# Editing a minibinder against lactoylglutathione lyase

The target is a bacterial lactoylglutathione lyase.

Target sequence: MFKSGFTVWYNVSNMERTIQFYTEQLGFVLDFQDKDNGMACVQTNTKDCFIGFSEAVEVISTKASVVFEVEDIEAAVKALSQKGIEFTSEITTIPGLVKLTTFKDPDGHNLELSQTLMGI

Starting binder sequence: SKNMTREELVEKLRKKFPPELVDFLEEVLKAIAGDDIDTEPLVTTQEYLEKIKNYLKENFPGPLESAYQREAERAQLIFKIALQ

Predicted complex (target, then binder):
Amino acid sequence: MFKSGFTVWYNVSNMERTIQFYTEQLGFVLDFQDKDNGMACVQTNTKDCFIGFSEAVEVISTKASVVFEVEDIEAAVKALSQKGIEFTSEITTIPGLVKLTTFKDPDGHNLELSQTLMGI
Amino acid sequence: SKNMTREELVEKLRKKFPPELVDFLEEVLKAIAGDDIDTEPLVTTQEYLEKIKNYLKENFPGPLESAYQREAERAQLIFKIALQ
Repeated sequence: MFKSGFTVWYNVSNMERTIQFYTEQLGFVLDFQDKDNGMACVQTNTKDCFIGFSEAVEVISTKASVVFEVEDIEAAVKALSQKGIEFTSEITTIPGLVKLTTFKDPDGHNLELSQTLMGI
Repeated sequence: SKNMTREELVEKLRKKFPPELVDFLEEVLKAIAGDDIDTEPLVTTQEYLEKIKNYLKENFPGPLESAYQREAERAQLIFKIALQ
């Protein structure tokens, strides 16, 4: 029924700031931008998985979050911090299960890094 | 299951899960019940599972409550699987 992949769409208040964050700080690649409709989309590191954006005057973030899986969360936090990302907490560890931390994009949308140690 | 001791629960967990995780879960059980309350039963499975969840929520940080709550509930699920 469904093809592989997915896209998450966010409302954002400043498209240029958003594109800079997701491309320059997170390292994703701009897939397209439609300035006439105030839309853009970045390709993540995963084939057929995208994050899209629509410009809006008022942005309300939700409790939903995008989780980026990493092989080494300590290294990832160090690299992303050097690019200016501020994590909301220290790395939280449940031994043998998971390591995680959280951050936000410029509009307050929730993002996470996760290093899965064991799937259930 | 309703008369499972802490020792029996930990043994079941060690058969399915990595030792680091089981060691952590055993410490959670000790913190909730104390060393002397491992007797039977793990009285009602639902009430005990709720205590585990509440302990995890209270003892791990987080202004991003939803992410941590999700992981605390995953840890509770591990106990639920072992108790069935």

All structures here are computed rather than measured, and every effect on binding is a call based on how a prediction model judges the interface.

## F24Y and A67S

Does binding hold up when the binder carries F24Y and A67S? It is predicted to improve greatly, and this variant becomes the current lead.

The starting design has no reliable placement on the target. Now Y24, in the binder's second helix, rests against target I94 and P95, while S67, in the fifth helix, hydrogen-bonds to target E112. An aromatic ring suits those nonpolar side chains, and serine offers a carboxylate the hydroxyl that alanine lacks. Because the edits arrive together, neither can claim the gain alone.

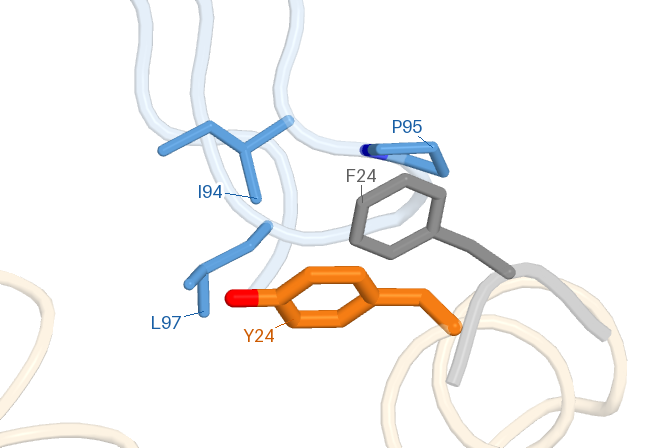
F24Y beside target I94, P95 and L97, with the old side chain in gray, the new one in orange and the target's residues in blue. The close-ups each come from a single predicted structure, whose polar contacts are dashed; the text follows the consensus of the predictions, so the two can differ.

## L21I and S67V

What do L21I and S67V do to the binder's affinity? Predicted affinity falls sharply, and neither edit is kept.

In the current lead, L21 in the second helix lies against target G96, L97 and M118, and S67 bonds to target E112. The variant has no dependable pose. Valine cannot make serine's hydrogen bond, and isoleucine branches closer to the backbone than leucine, which may spoil the fit. Either change could be responsible.

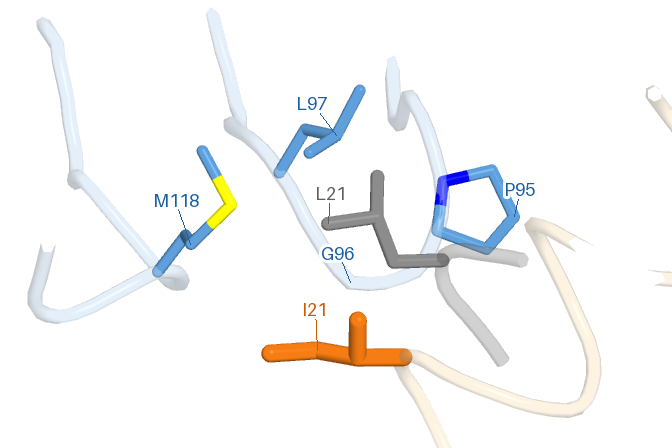
L21I with target P95, G96, L97 and M118.

## R74L

Were the binder to carry R74L, how would it fare against the current lead? It is expected to do worse, so R74 stays.

Arginine and leucine at this fifth-helix position both touch target L97, so the contacts do not explain the decline. Arginine's reach or polar tip may matter, even beside a hydrophobic partner.

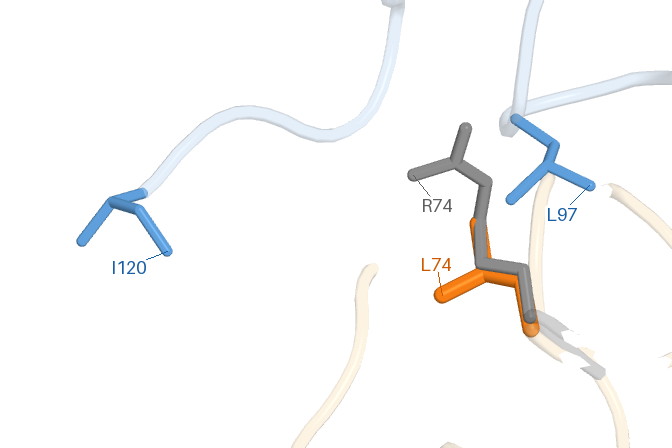
R74L with target L97 and I120.

## F60Y

Does F60Y make the binder less effective? No, it is predicted to be more effective, and the variant becomes the current lead.

Both rings sit in a binder loop and lie along target T92, T93, I94 and P95. Tyrosine keeps the flat packing surface and adds a hydroxyl, which could suit a stretch that mixes polar and nonpolar residues. No new hydrogen bond appears, however, and the reason for the gain remains open.

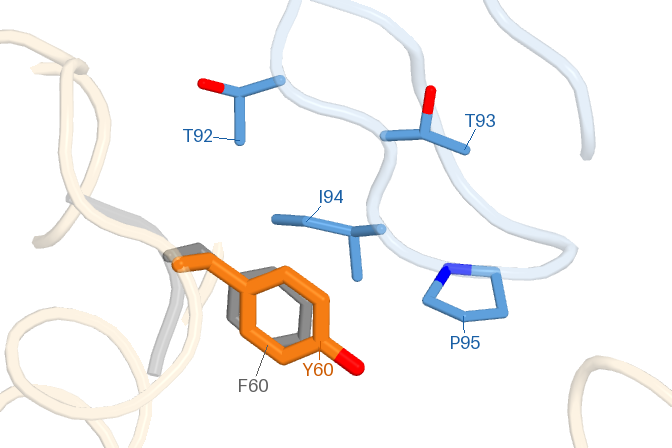
F60Y with target T92, T93, I94 and P95.

## E20K and Y60M

Is binding preserved in the E20K, Y60M variant? No, predicted binding is greatly reduced, and both edits are dropped.

E20, in the second helix, normally touches target P95 and G96, while Y60 covers target T92 through P95. With a reversed charge at one position and a flexible chain replacing the ring at the other, the binder no longer docks convincingly. Losing the ring is a plausible cause, but its effect cannot be separated from that of the lysine.

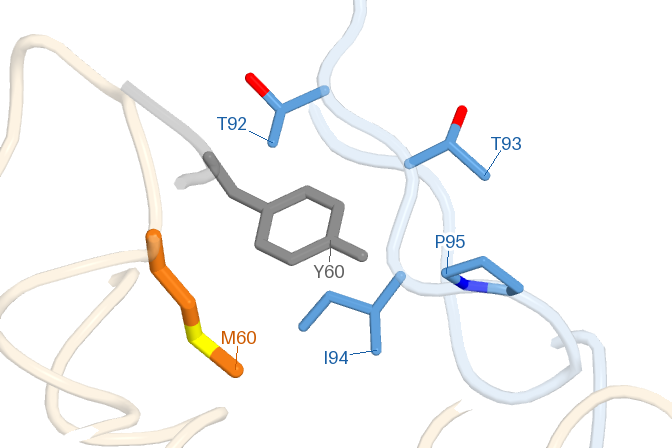
Y60M with target T92, T93, I94 and P95.

## Y60R and I78L

How does affinity respond to Y60R together with I78L? It is predicted to drop steeply, and the current lead stands.

Arginine replaces the ring over target T92 through P95 with a flexible, charged chain. Leucine reshapes fifth-helix position 78, where isoleucine meets target I120. Again no trustworthy pose emerges. Both variants that remove the ring at 60 fare badly, which suggests that it matters, though each carries another edit.

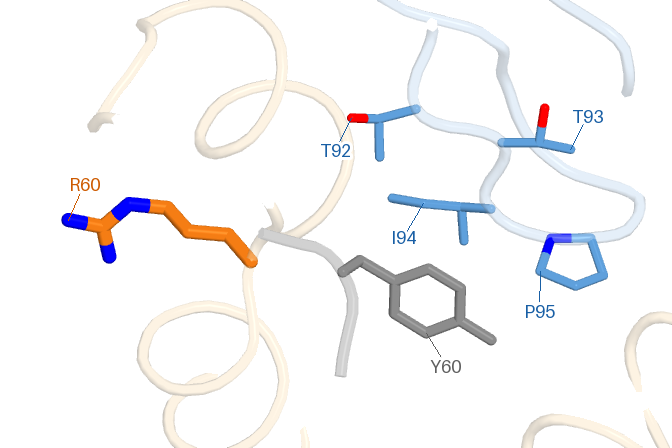
Y60R with target T92, T93, I94 and P95, shown with the variant laid onto the earlier design's pose.

## Y24F

How would a binder with Y24F compare with the current lead? It is predicted to bind better, and this variant takes over as the current lead.

Phenylalanine meets target I94 and P95 just as tyrosine does. Around it, binder F17 picks up target M118, binder L56 reaches target I94 and binder P63 reaches target L100, while Y60 lets go of target T92. Removing the hydroxyl may let the surfaces settle together more favorably. The starting design also has F24, so the ring is not sufficient by itself. Its return suggests that A67S is the useful half of the first pair.

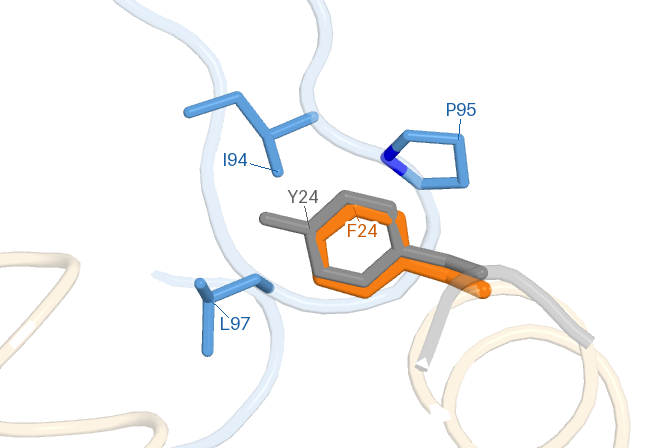
Y24F with target I94, P95 and L97.

## F17N

Does F17N leave the binder less effective? Yes, predicted binding weakens, and F17 is retained.

From its loop, F17 leans on target M118, whereas asparagine only grazes it. Binder P18 also loses M118, and the hydrogen bond that R74 makes to the backbone of target L97 in the current lead disappears. A small polar amide is probably a poor neighbor for methionine, and the disturbance seems to spread to nearby contacts.

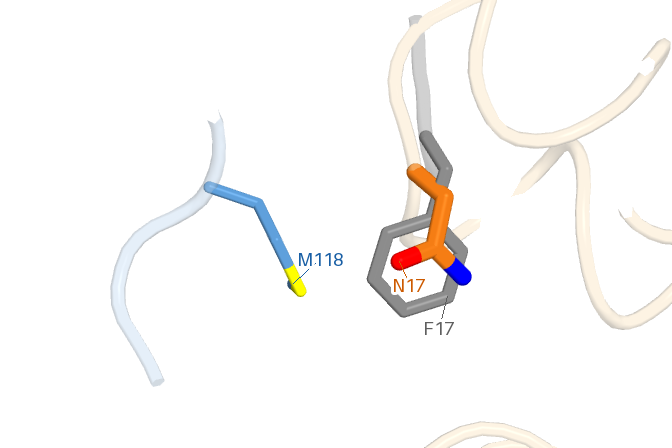
F17N with target M118.

## G62L

Does binding survive in the G62L variant? It is predicted to be much weaker, so the glycine stays.

G62, in the loop before the fifth helix, only brushes target S89 and T92. Leucine contacts target T92, I94 and L100, but its neighbors shift. Binder P61 gains packing against target T92, P63 trades that threonine for target T102, L64 loses T102, and L56 loses target I94. The loop may need glycine's small size or backbone freedom more than it needs added hydrophobic surface.

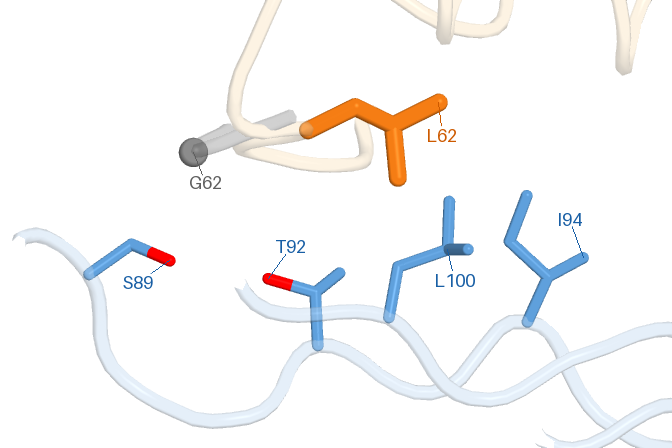
G62L with target S89, T92, I94 and L100.

## E27R

What effect does E27R have on affinity? None is discernible in the prediction, and the edit is not carried forward.

E27, in the second helix, has no lasting contact with the target. Arginine just reaches target P95, and binder E71 gains a contact with target L97. The position appears peripheral enough to accept either charge.

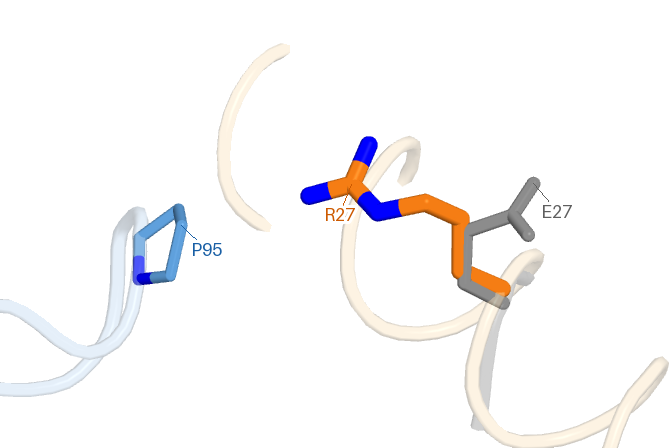
E27R with target P95.

## G34P

If the binder carried G34P, how would it fare? It is expected to be on par with the current lead, which remains in place.

Neither glycine nor proline in this loop engages the target consistently. Proline restricts the backbone, but that seems to matter little away from the interface.

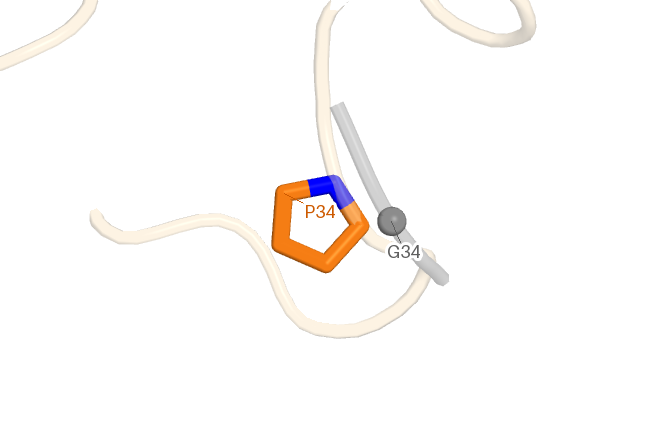
G34P, with no target residue close enough to be drawn.

## P63L

Does P63L make the binder any less effective? No, it is predicted to be about equally effective, and P63 is kept.

Proline and leucine at this loop position both sit against target T92 and L100. Binder E71 gains a contact with L100, while binder P61 loses its backbone hydrogen bond to T92. Either nonpolar side chain seems able to cover this patch, and the lost bond brings no evident net cost.

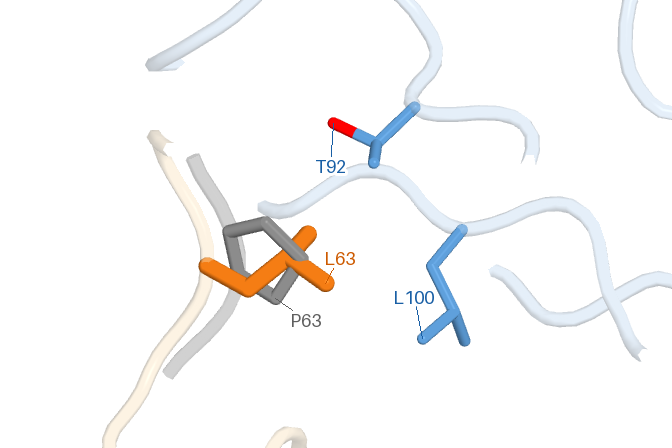
P63L with target T92 and L100.

## Q46E

Is binding maintained in the Q46E variant? Yes, predicted binding is essentially unchanged, and the edit is left aside.

This position in the fourth helix makes no persistent target contact as either residue. Turning an amide into a similarly sized carboxylate presumably changes little that the target encounters.

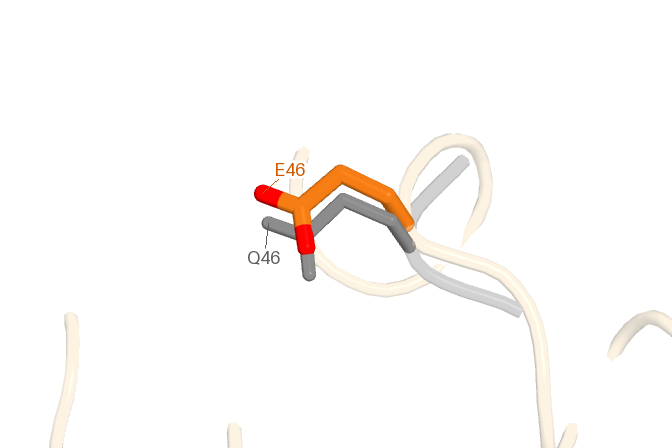
Q46E, with no target residue near enough to be drawn.

## L64H

What happens to affinity with L64H? The prediction is a large decrease, and L64 stays.

In the binder's loop, L64 nestles against target T102 and N110. Histidine instead hydrogen-bonds to target T92 and T102 and presses on target T92, L100 and T101. Binder S66 gains hydrogen bonds to target S65 and E112. Meanwhile, binder P61 loses its backbone bond to T92, and P63 moves from T92 and L100 to T102. The ring apparently rearranges the loop, and new hydrogen bonds do not make up for the altered fit.

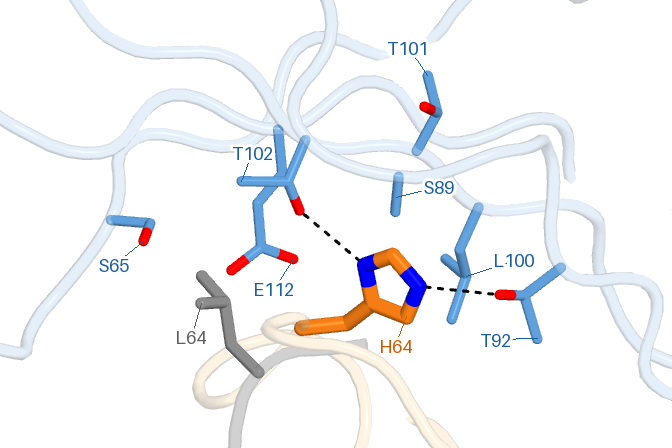
L64H with target S65, S89, T92, L100, T101, T102 and E112.

## F17L

Were F17L introduced, how would the binder compare? It is predicted to roughly match the current lead, which keeps F17.

Like asparagine, leucine makes only glancing contact with target M118, yet this time the neighboring contacts survive. Close packing by the ring therefore seems dispensable. The comparison suggests that nonpolar character matters more here, perhaps because it supports the surrounding loop.

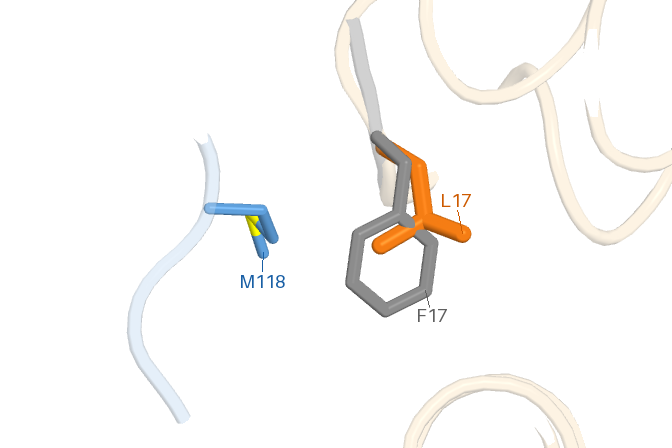
F17L with target M118.

## E71L

Does E71L reduce the binder's effectiveness? Yes, it is predicted to bind less well, and the edit is discarded.

E71, in the fifth helix, lies against target I94 and V98. Leucine keeps V98 but exchanges I94 for target L97. Binder R74 gains target I120 while losing its bond to the L97 backbone, and binder L56 loses I94. Glutamate can pack through its methylene groups, and its charge may help position R74, a role that leucine could not fill.

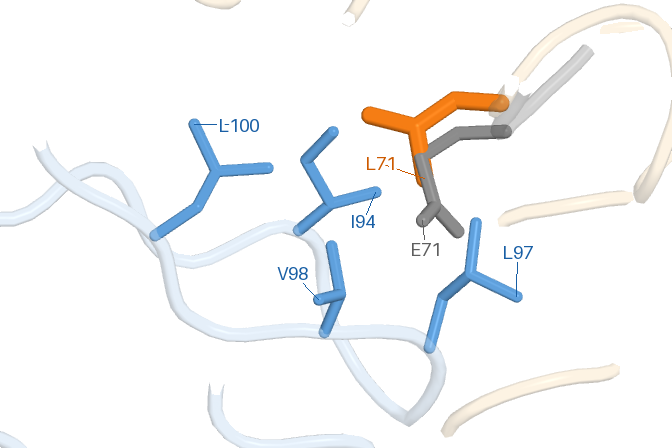
E71L with target I94, L97, V98 and L100.

## P63L and L64F

Is binding preserved with both P63L and L64F? No, predicted binding falls a long way, and neither edit is adopted.

L63 keeps target T92 and L100 and adds target I94, but F64 gives up leucine's contacts with target T102 and N110 without finding stable replacements. Binder E20 loses target G96, binder L56 loses I94, and binder P61 loses its backbone bond to T92. Since P63L alone is neutral, L64F is the likelier cause, alone or in combination. As with histidine, a ring seems to fit position 64 poorly.

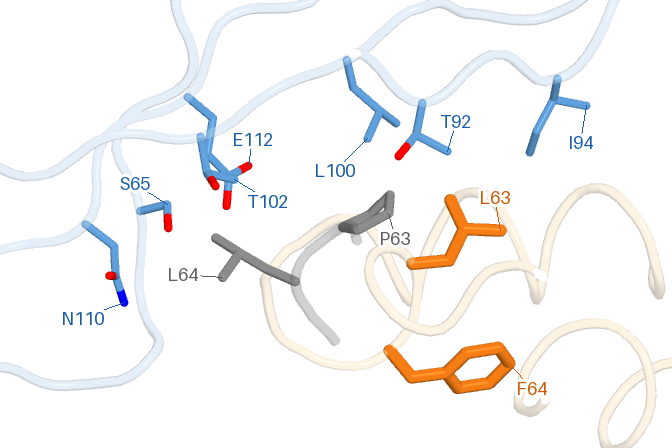
P63L and L64F with target S65, T92, I94, L100, T102, N110 and E112.

## The resulting design

The best design overall is the one reached with Y24F, which differs from the start only by A67S and F60Y. Its interface is confidently modelled, and its predicted binding is far better than the starting design's.

Final binder sequence: SKNMTREELVEKLRKKFPPELVDFLEEVLKAIAGDDIDTEPLVTTQEYLEKIKNYLKENYPGPLESSYQREAERAQLIFKIALQ

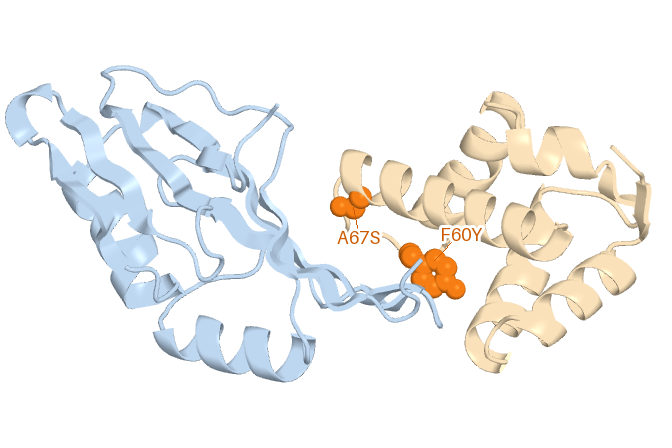
The whole final complex, with the target in pale blue, the binder in pale orange and the side chains that differ from the start as orange spheres.

## What this target wants from a binder

The predictions favor close, mostly nonpolar coverage of target T92 through L100. Aromatic binder residues meet target I94 and P95, with phenylalanine preferred at 24 and tyrosine at 60, and L56 supports them at I94. Binder E20 and L21 continue the surface over target G96 and L97. Position 17, beside target M118, accepts phenylalanine or leucine, while binder L77 and I78 cover target I120.

In the loop before the fifth helix, the predictions favor glycine at 62, proline or leucine at 63, and leucine at 64 against target T102 and N110. They also favor polar groups along that helix. Binder S67 hydrogen-bonds to target E112, and binder R70 forms a salt bridge with it. Binder E71 lies on target I94 and V98, and binder R74 bonds to the backbones of target L97 and M118.

The changes to avoid, on these predictions, are asparagine at 17, leucine at 62, 71 or 74, and rings at 64. Removing the ring at 60 or the hydroxyl at 67 also looks risky, although that evidence comes from paired edits. Positions 27, 34 and 46 tolerate the edits tried without predicted benefit. Throughout, added contacts are a poor guide to predicted binding when they displace the packing already in place.